The surface of interest on the bacterial phosphocarrier protein HPr is formed by two neighbouring helices and the edge of a beta sheet. Small alanine and threonine side chains lie near its middle, with charged residues around them. The binder covering it here was a nanobody, numbered sequentially along its chain rather than by an antibody scheme.

Target sequence: MAERSVQIVNKHGLHARPAAEVVKAASRFKADITICRDDLEVNGKSIMGVMMLAAEFGATITLRATGPDADDALEALTTLVASRFGEA

Starting nanobody: EVQLLESGGGEVQPGGSLRLSCAASGFTISDYPMSWYRQAPGKQREWVSTIFRGGYTFYAESVKGRFTISRDNAKNTLYLQMSSLRAEDTAVYYCAKNVFRDDRIRNITIVIFYWGQGTLVTVKP

Predicted starting complex, target first:
């Protein structure tokens, strides 16, 4: 299992459109992906799950991946967050 | 020393094509995620595309289907093949090396970008 914690840096946080981008990126990988905020753990391949995090600007989320491509998955998701999901 | 040198920019008519190149030195491009970004006049730099170490690729929605990112590991060079170009694609295009760093104080991972000088793409009316 591989794990990285990242900070949300886009102004509006992890709302519906960024959540869809997370799910799309995560779904390209075979790894099981879990995203955590505080005590809440959600399936990173479920749009409803990702939206339930309600991660706002400045929030820290933890990305966990298990599987043959887990490291690639974490790289992709970390980069997506760093790119602000293509928003401000 | 890390160096990224973009080339291949120029003027092109709408619907035309260009291939951008980014020659890398000081590191092996296949060991890092590599990205293209662009900056139009008066706008913030925006992400265009990334190729990851495993070879899979991601694209901004605005360029999906028109742009293709690739690399040639033997030449240590990153490419962006652009087709069906539009006026809104006019920008300075930047190659970027993505380096992941741990911030042990905040206990998070951040991405540090190493940028090239950029190459101008102009799509004329």
């Amino acid at each position: 299992m591989a794990e990285r914690s990242v900070q949300i840096v886009n102004k509006h946080g992890l709302h519906a459109r960024p959540a869809a981008e997370v799910v799309k990126a995560a779904s390209r990988f075979k790894a099981d992906i879990t995203i955590c905020r505080d005590d809440l753990e959600v399936n990173g391949k479920s749009i409803m799950g990702v939206m339930m995090l309600a991660a706002e600007f400045g929030a820290t989320i933890t990305l966990r991946a298990t599987g043959p491509d887990a490291d690639d998955a974490l790289e992709a998701l970390t980069t997506l967050v760093a790119s602000r999901f293509g928003e401000a | 020393e890390v160096q990224l040198l973009e080339s291949g920019g120029g003027e092109v008519q709408p619907g035309g094509s260009l291939r951008l190149s980014c020659a890398a030195s000081g590191f092996t491009i296949s060991d890092y995620p590599m990205s293209w970004y662009r900056q139009a006049p008066g706008k913030q730099r925006e992400w265009v595309s990334t190729i990851f170490r495993g070879g899979y690729t991601f694209y901004a929605e605005s360029v999906k289907g028109r742009f293709t990112i690739s690399r040639d590991n033997a030449k240590n060079t990153l490419y962006l093949q652009m087709s069906s170009l539009r006026a809104e694609d006019t920008a300075v295009y930047y190659c970027a090396k993505n380096v992941f760093r741990d911030d042990r104080i905040r206990n998070i991972t951040i991405v540090i970008f190493y940028w090239g000088q950029g190459t101008l793409v102009t799509v004329k009316p």

All structures and outcomes below were predicted computationally, and none was tested at the bench. Each trial began from the best design so far, and mutations were carried forward only where stated.

## Trial 1: Phe100Glu

Phe100, in the binder's CDR3 loop, became glutamate. It had no reliable contacts, since the starting design could not be placed confidently on HPr. The model suggested that Phe100Glu left affinity far higher than before, and it was kept. Glu100 lay against target Arg4 and Thr78 and formed a salt bridge with Arg4. That pairing probably anchored the loop, despite the like charge of target Glu75 nearby.

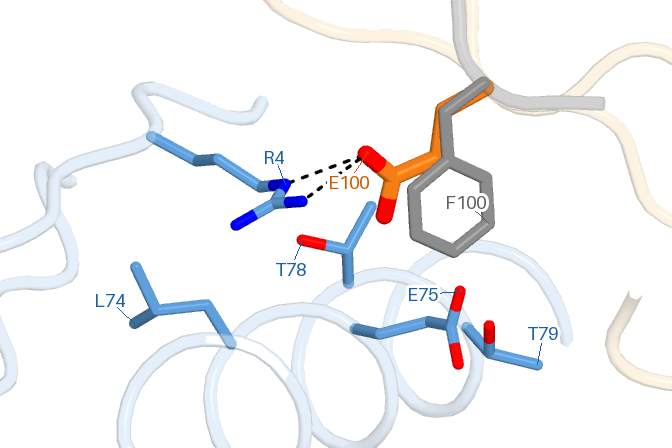
Phe100Glu, with the old side chain gray, the new one orange, and target Arg4, Glu75 and Thr78 blue. Only one of the repeated predictions is pictured each time, with dashes for its possible hydrogen bonds; the description keeps to bonds found in a majority of the models.

## Trial 2: Phe52Leu

Leucine replaced Phe52 of CDR2, which rested on the target helix at Glu75, Ala76 and Thr79. Against the best design so far, the variant had a large advantage in predicted binding and was carried forward. Leu52 still touched Ala76 and Thr79, while binder Thr50, Arg53 and Thr57 gained contacts with target Thr79, Glu75 and Arg28, respectively. Binder Glu100 also escaped its close approach to Glu75. The smaller side chain may have let the nanobody settle more snugly.

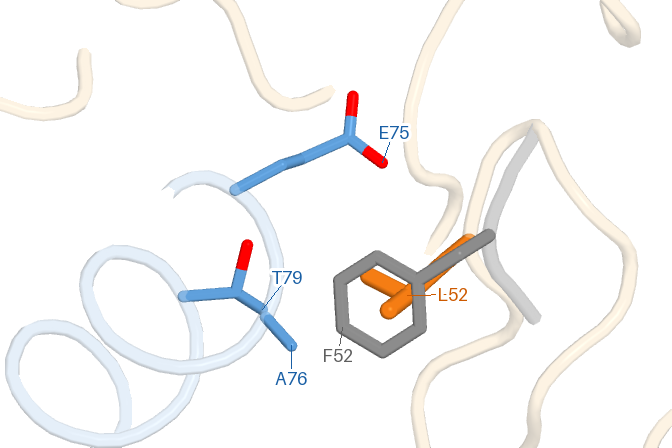
Phe52Leu beside target Glu75, Ala76 and Thr79.

## Trial 3: Glu100Asn

Binder Glu100, which paired with target Arg4 and touched Thr78, became asparagine. Versus the best design so far, this variant was predicted to be a much weaker binder. Asn100 only grazed those residues, presumably because a short, neutral amide supplied neither the charge nor the reach.

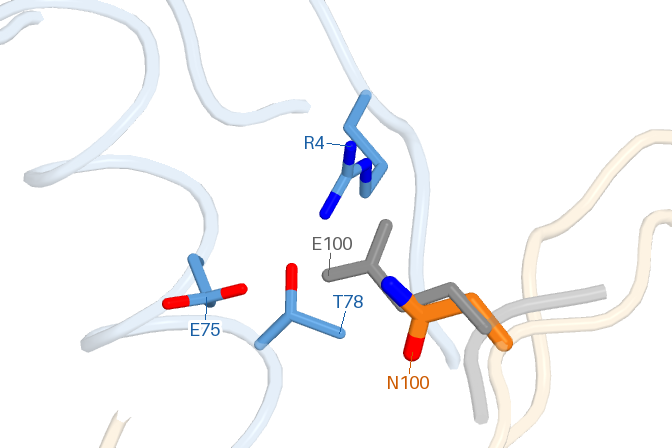
Glu100Asn with target Arg4, Glu75 and Thr78.

## Trial 4: Leu52Pro

Proline replaced binder Leu52, which sat on target Ala76 and Thr79. The model suggested that affinity fell sharply. Pro52 retained only Ala76, binder Tyr56 traded target Phe29 for Ala25, and binder Thr57 lost its backbone hydrogen bond to target Arg28. Proline's constrained backbone may have reshaped CDR2.

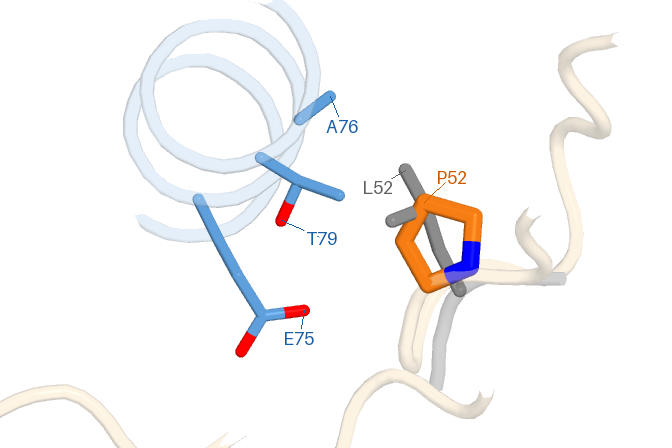
Leu52Pro near target Glu75, Ala76 and Thr79.

## Trial 5: Leu52Lys

The same leucine over target Ala76 and Thr79 became lysine. In predicted binding, the advantage went heavily to the best design so far. The variant had no dependable placement, so its contacts could not be read. Burying a charge against these small, uncharged residues was plausibly costly.

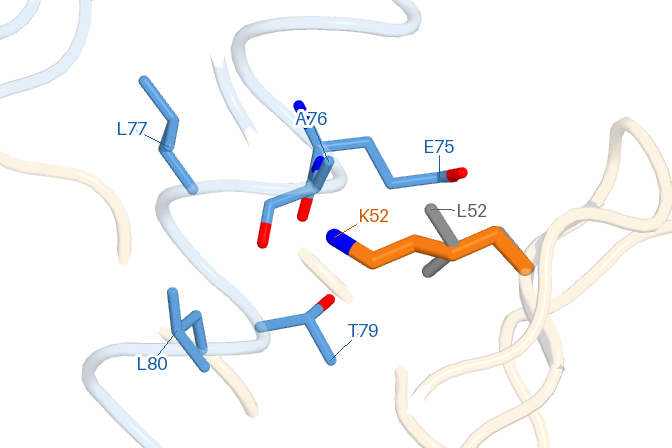
Leu52Lys laid onto the earlier design's pose, near target Glu75, Ala76 and Thr79.

## Trial 6: Thr109Leu

Thr109 of CDR3, which touched target Arg4 and shared a backbone-to-backbone hydrogen bond with target Ser5, became leucine. The variant was expected to be the far weaker binder. Leu109 kept both contacts and added target Val6, and binder Ile108 reached target Thr60. However, binder Glu100 no longer nestled against Arg4 and Thr78, so the added bulk may have disturbed something more valuable than it supplied.

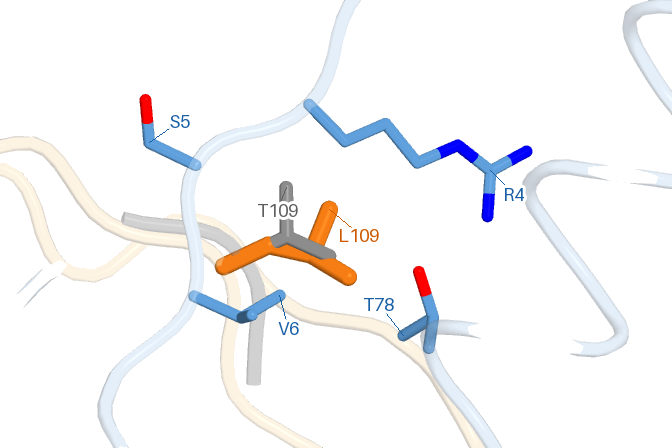
Thr109Leu with target Arg4, Ser5, Val6 and Thr78.

## Trial 7: Glu100Asp

Binder Glu100, lying against target Arg4 and Thr78, was shortened to aspartate. The model put affinity lower than before. Asp100 preserved the Arg4 salt bridge but lost the close fit to both residues. Since asparagine had cost more, both charge and length appeared to matter here.

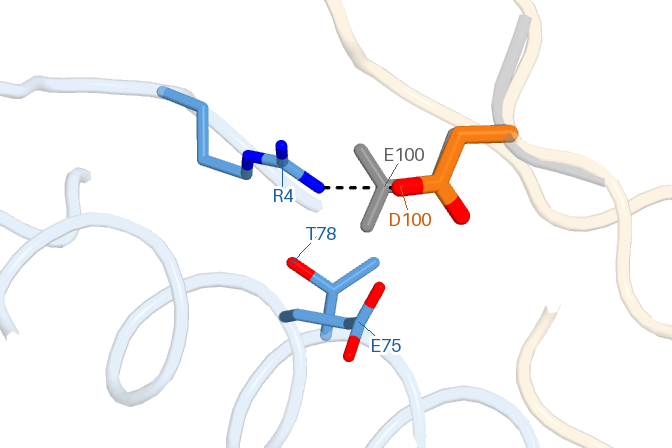
Glu100Asp beside target Arg4, Glu75 and Thr78.

## Trial 8: Ile108Tyr

Tyrosine replaced Ile108 of CDR3, which lay along the target strand at Ser5 and Val6. The computed binding comparison favored the best design so far. Tyr108 touched target Ser5 and Gln7 but left Val6, perhaps giving up a useful hydrophobic contact for a more polar neighbour.

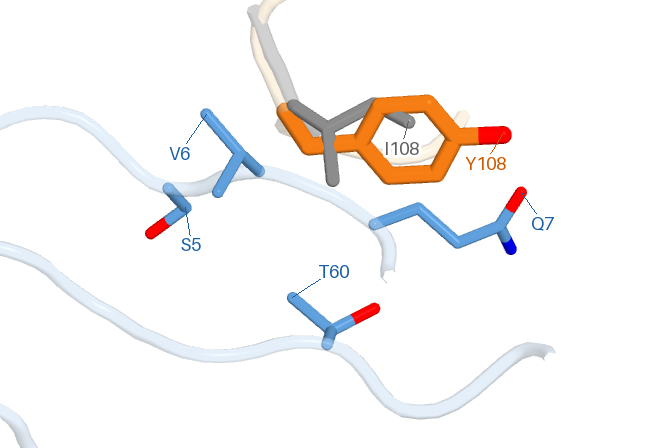
Ile108Tyr with target Ser5, Val6, Gln7 and Thr60.

## Trial 9: Pro33His

Pro33 of CDR1, in contact with target Glu75, became histidine. Versus the best design so far, the variant was predicted to bind far more weakly. His33 added a hydrogen bond to Glu75, but binder Arg53 stopped resting on that residue. Binder Glu100 lost its fit against target Arg4 and Thr78 and came near Glu75's negative charge. These disturbances probably outweighed the new bond.

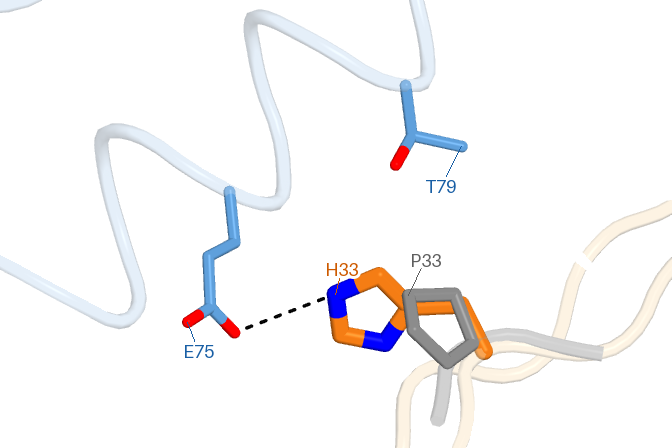
Pro33His near target Glu75 and Thr79.

## Trial 10: Tyr56Lys

Lysine replaced Tyr56 of CDR2, which leaned on target Arg28 and Phe29. The model suggested that this lowered affinity. Lys56 kept only Phe29, while binder Phe58 picked up Arg28. An aromatic ring likely made a better neighbour for arginine than another positive charge did.

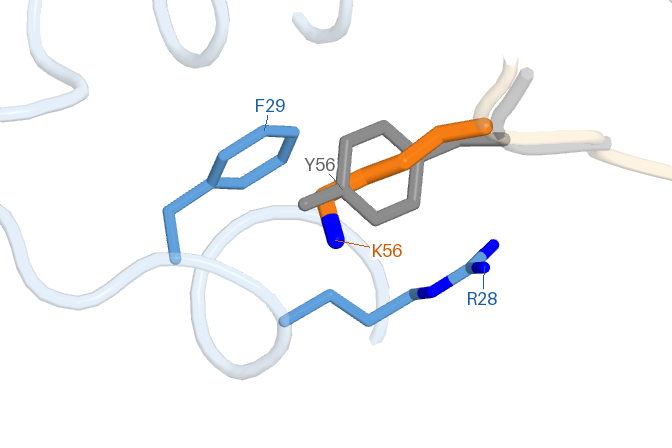
Tyr56Lys beside target Arg28 and Phe29.

## Trial 11: Arg53Asn

Arg53 of CDR2, salt-bridged to target Asp72 and Glu75, became asparagine. The best design so far held a wide advantage in predicted binding. The variant could not be positioned with confidence, which hinted that a positive charge facing this acidic patch helped hold the nanobody in place.

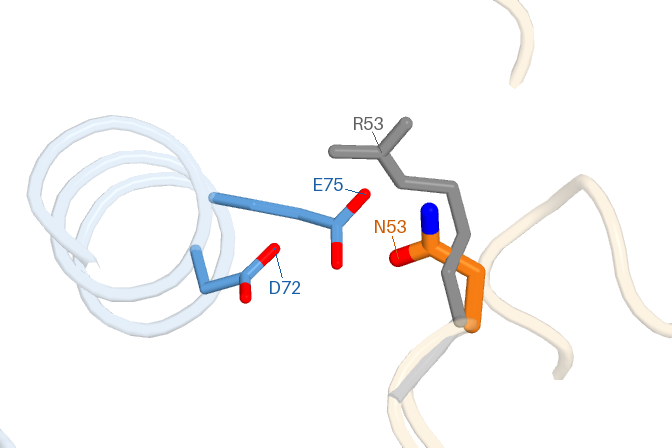
Arg53Asn laid onto the earlier design's pose, with target Asp72 and Glu75.

## Trial 12: Leu52Tyr

Binder Leu52, over target Ala76 and Thr79, became tyrosine. The variant was modelled as much the weaker binder. Tyr52 kept those contacts, added target Glu75 and hydrogen-bonded to Ala76's backbone, while binder Phe58 reached target Arg28. Yet binder Thr50 lost Thr79, and binder Glu100 lost target Thr78 and neared Glu75. Like the original phenylalanine, the ring seemed too bulky for its neighbours to sit well.

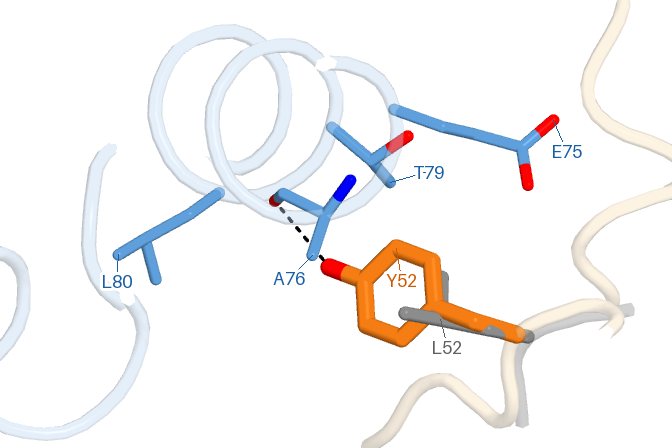
Leu52Tyr with target Glu75, Ala76, Thr79 and Leu80.

## Trial 13: Asp102Tyr and Phe113Tyr

Two CDR3 residues became tyrosine: Asp102, which had no consistent target contact, and Phe113, which brushed target Ala82. The model suggested that the pair raised affinity, and both were kept. Tyr113 hydrogen-bonded to Ala82's backbone, Tyr102 found no lasting partner, and binder Thr57 lost its bond to target Arg28. The new bond may have helped, but neither mutation was tried alone, so neither could be credited.

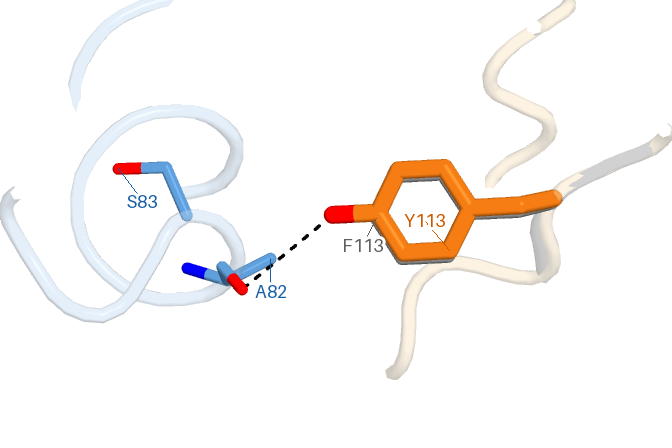
Phe113Tyr beside target Ala82 and Ser83.

## Trial 14: Leu52His

Histidine replaced binder Leu52 at its seat on target Ala76 and Thr79. Predicted binding gave the advantage to the best design so far. His52 hydrogen-bonded to target Glu75 and the backbone of Asp72, but left Thr79. Binder Glu100 pressed against Glu75, and binder Tyr113 lost its bond to target Ala82. The new polar contacts apparently could not replace leucine's fit.

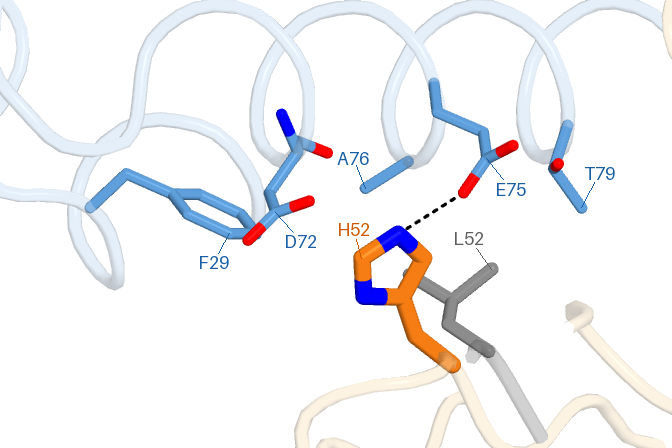
Leu52His with target Asp72, Glu75, Ala76 and Thr79.

## Trial 15: Arg53Gly and Tyr56Gly

Glycine replaced both binder Arg53, paired with target Asp72 and Glu75, and binder Tyr56, resting on target Arg28 and Phe29. The variant was expected to be a far weaker binder, and no trustworthy arrangement emerged. Lost side chains and a floppier CDR2 could both have contributed, and the mutations' shares could not be separated.

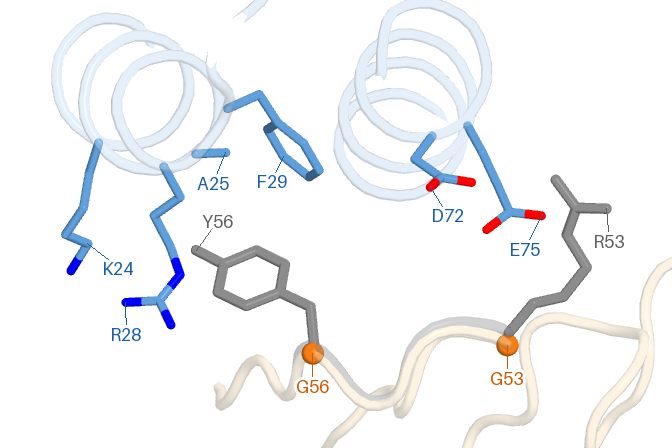
Arg53Gly and Tyr56Gly laid onto the earlier design's pose, near target Arg28, Phe29, Asp72 and Glu75.

## Trial 16: Phe58Leu

Phe58 of CDR2, which spanned target Ala25 and Ala76, became leucine. The model indicated higher affinity than before, and the mutation was kept. Leu58 touched target Thr79 instead, and the binder's framework residue Trp47 gained target Leu80, although binder Tyr113 lost its bond to target Ala82. Removing the ring may have let the framework approach the helix.

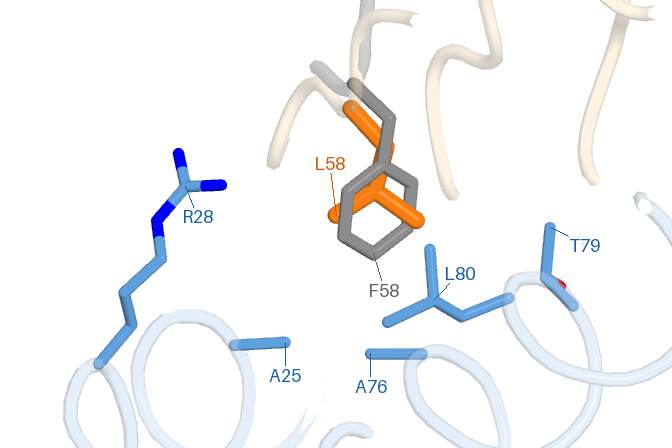
Phe58Leu among target Ala25, Ala76, Thr79 and Leu80.

## Trial 17: Arg53Lys

Binder Arg53, bridging target Asp72 and Glu75, became lysine. Predicted binding was roughly a tie with the best design so far, and arginine stayed. Lys53 retained the salt bridge, backbone hydrogen bond and close contact with Glu75 but lost Asp72. A long, positive side chain engaging Glu75 therefore seemed sufficient.

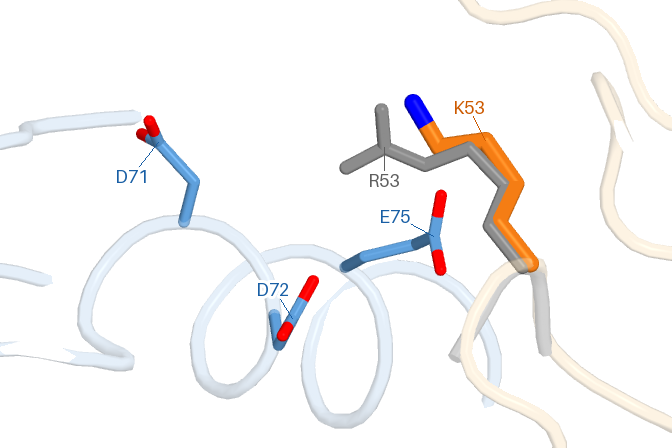
Arg53Lys near target Asp71, Asp72 and Glu75.

## What the predictions favored

The best design overall carried Phe52Leu, Phe58Leu, Phe100Glu, Asp102Tyr and Phe113Tyr. It had a confidently modelled interface and was predicted to bind far better than the start.

Final nanobody: EVQLLESGGGEVQPGGSLRLSCAASGFTISDYPMSWYRQAPGKQREWVSTILRGGYTLYAESVKGRFTISRDNAKNTLYLQMSSLRAEDTAVYYCAKNVERYDRIRNITIVIYYWGQGTLVTVKP

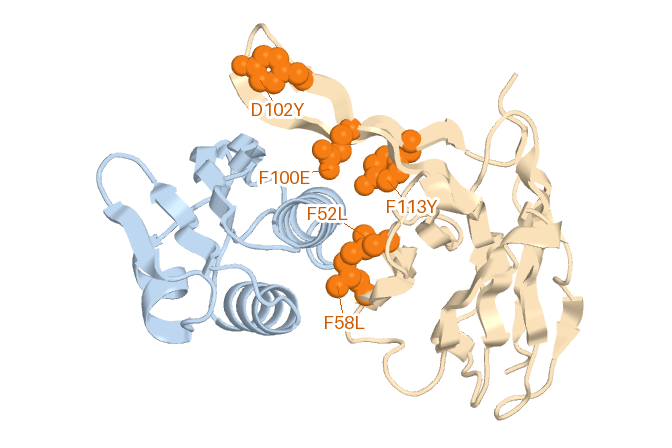
The final complex, with the target pale blue, the binder pale orange and the mutated side chains as orange spheres.

The predictions favored two charged anchors on the binder: glutamate at 100, long enough to pair with target Arg4 while touching Thr78, and arginine or lysine at 53, facing target Glu75. Over the helix around target Ala76 and Thr79, they preferred leucine at binder position 52 to every alternative tried, and leucine to phenylalanine at 58. They also favored keeping binder Pro33, Tyr56 against target Phe29, and binder Ile108 and Thr109 along the target strand. The tyrosines at 102 and 113 were supported only as a pair.

The changes to avoid, by these predictions, were neutralizing either anchor, placing a ring or a lysine at 52, and adding bulk at 33, 108 or 109. New contacts repeatedly failed to pay when they came with Glu100 losing its fit or approaching target Glu75.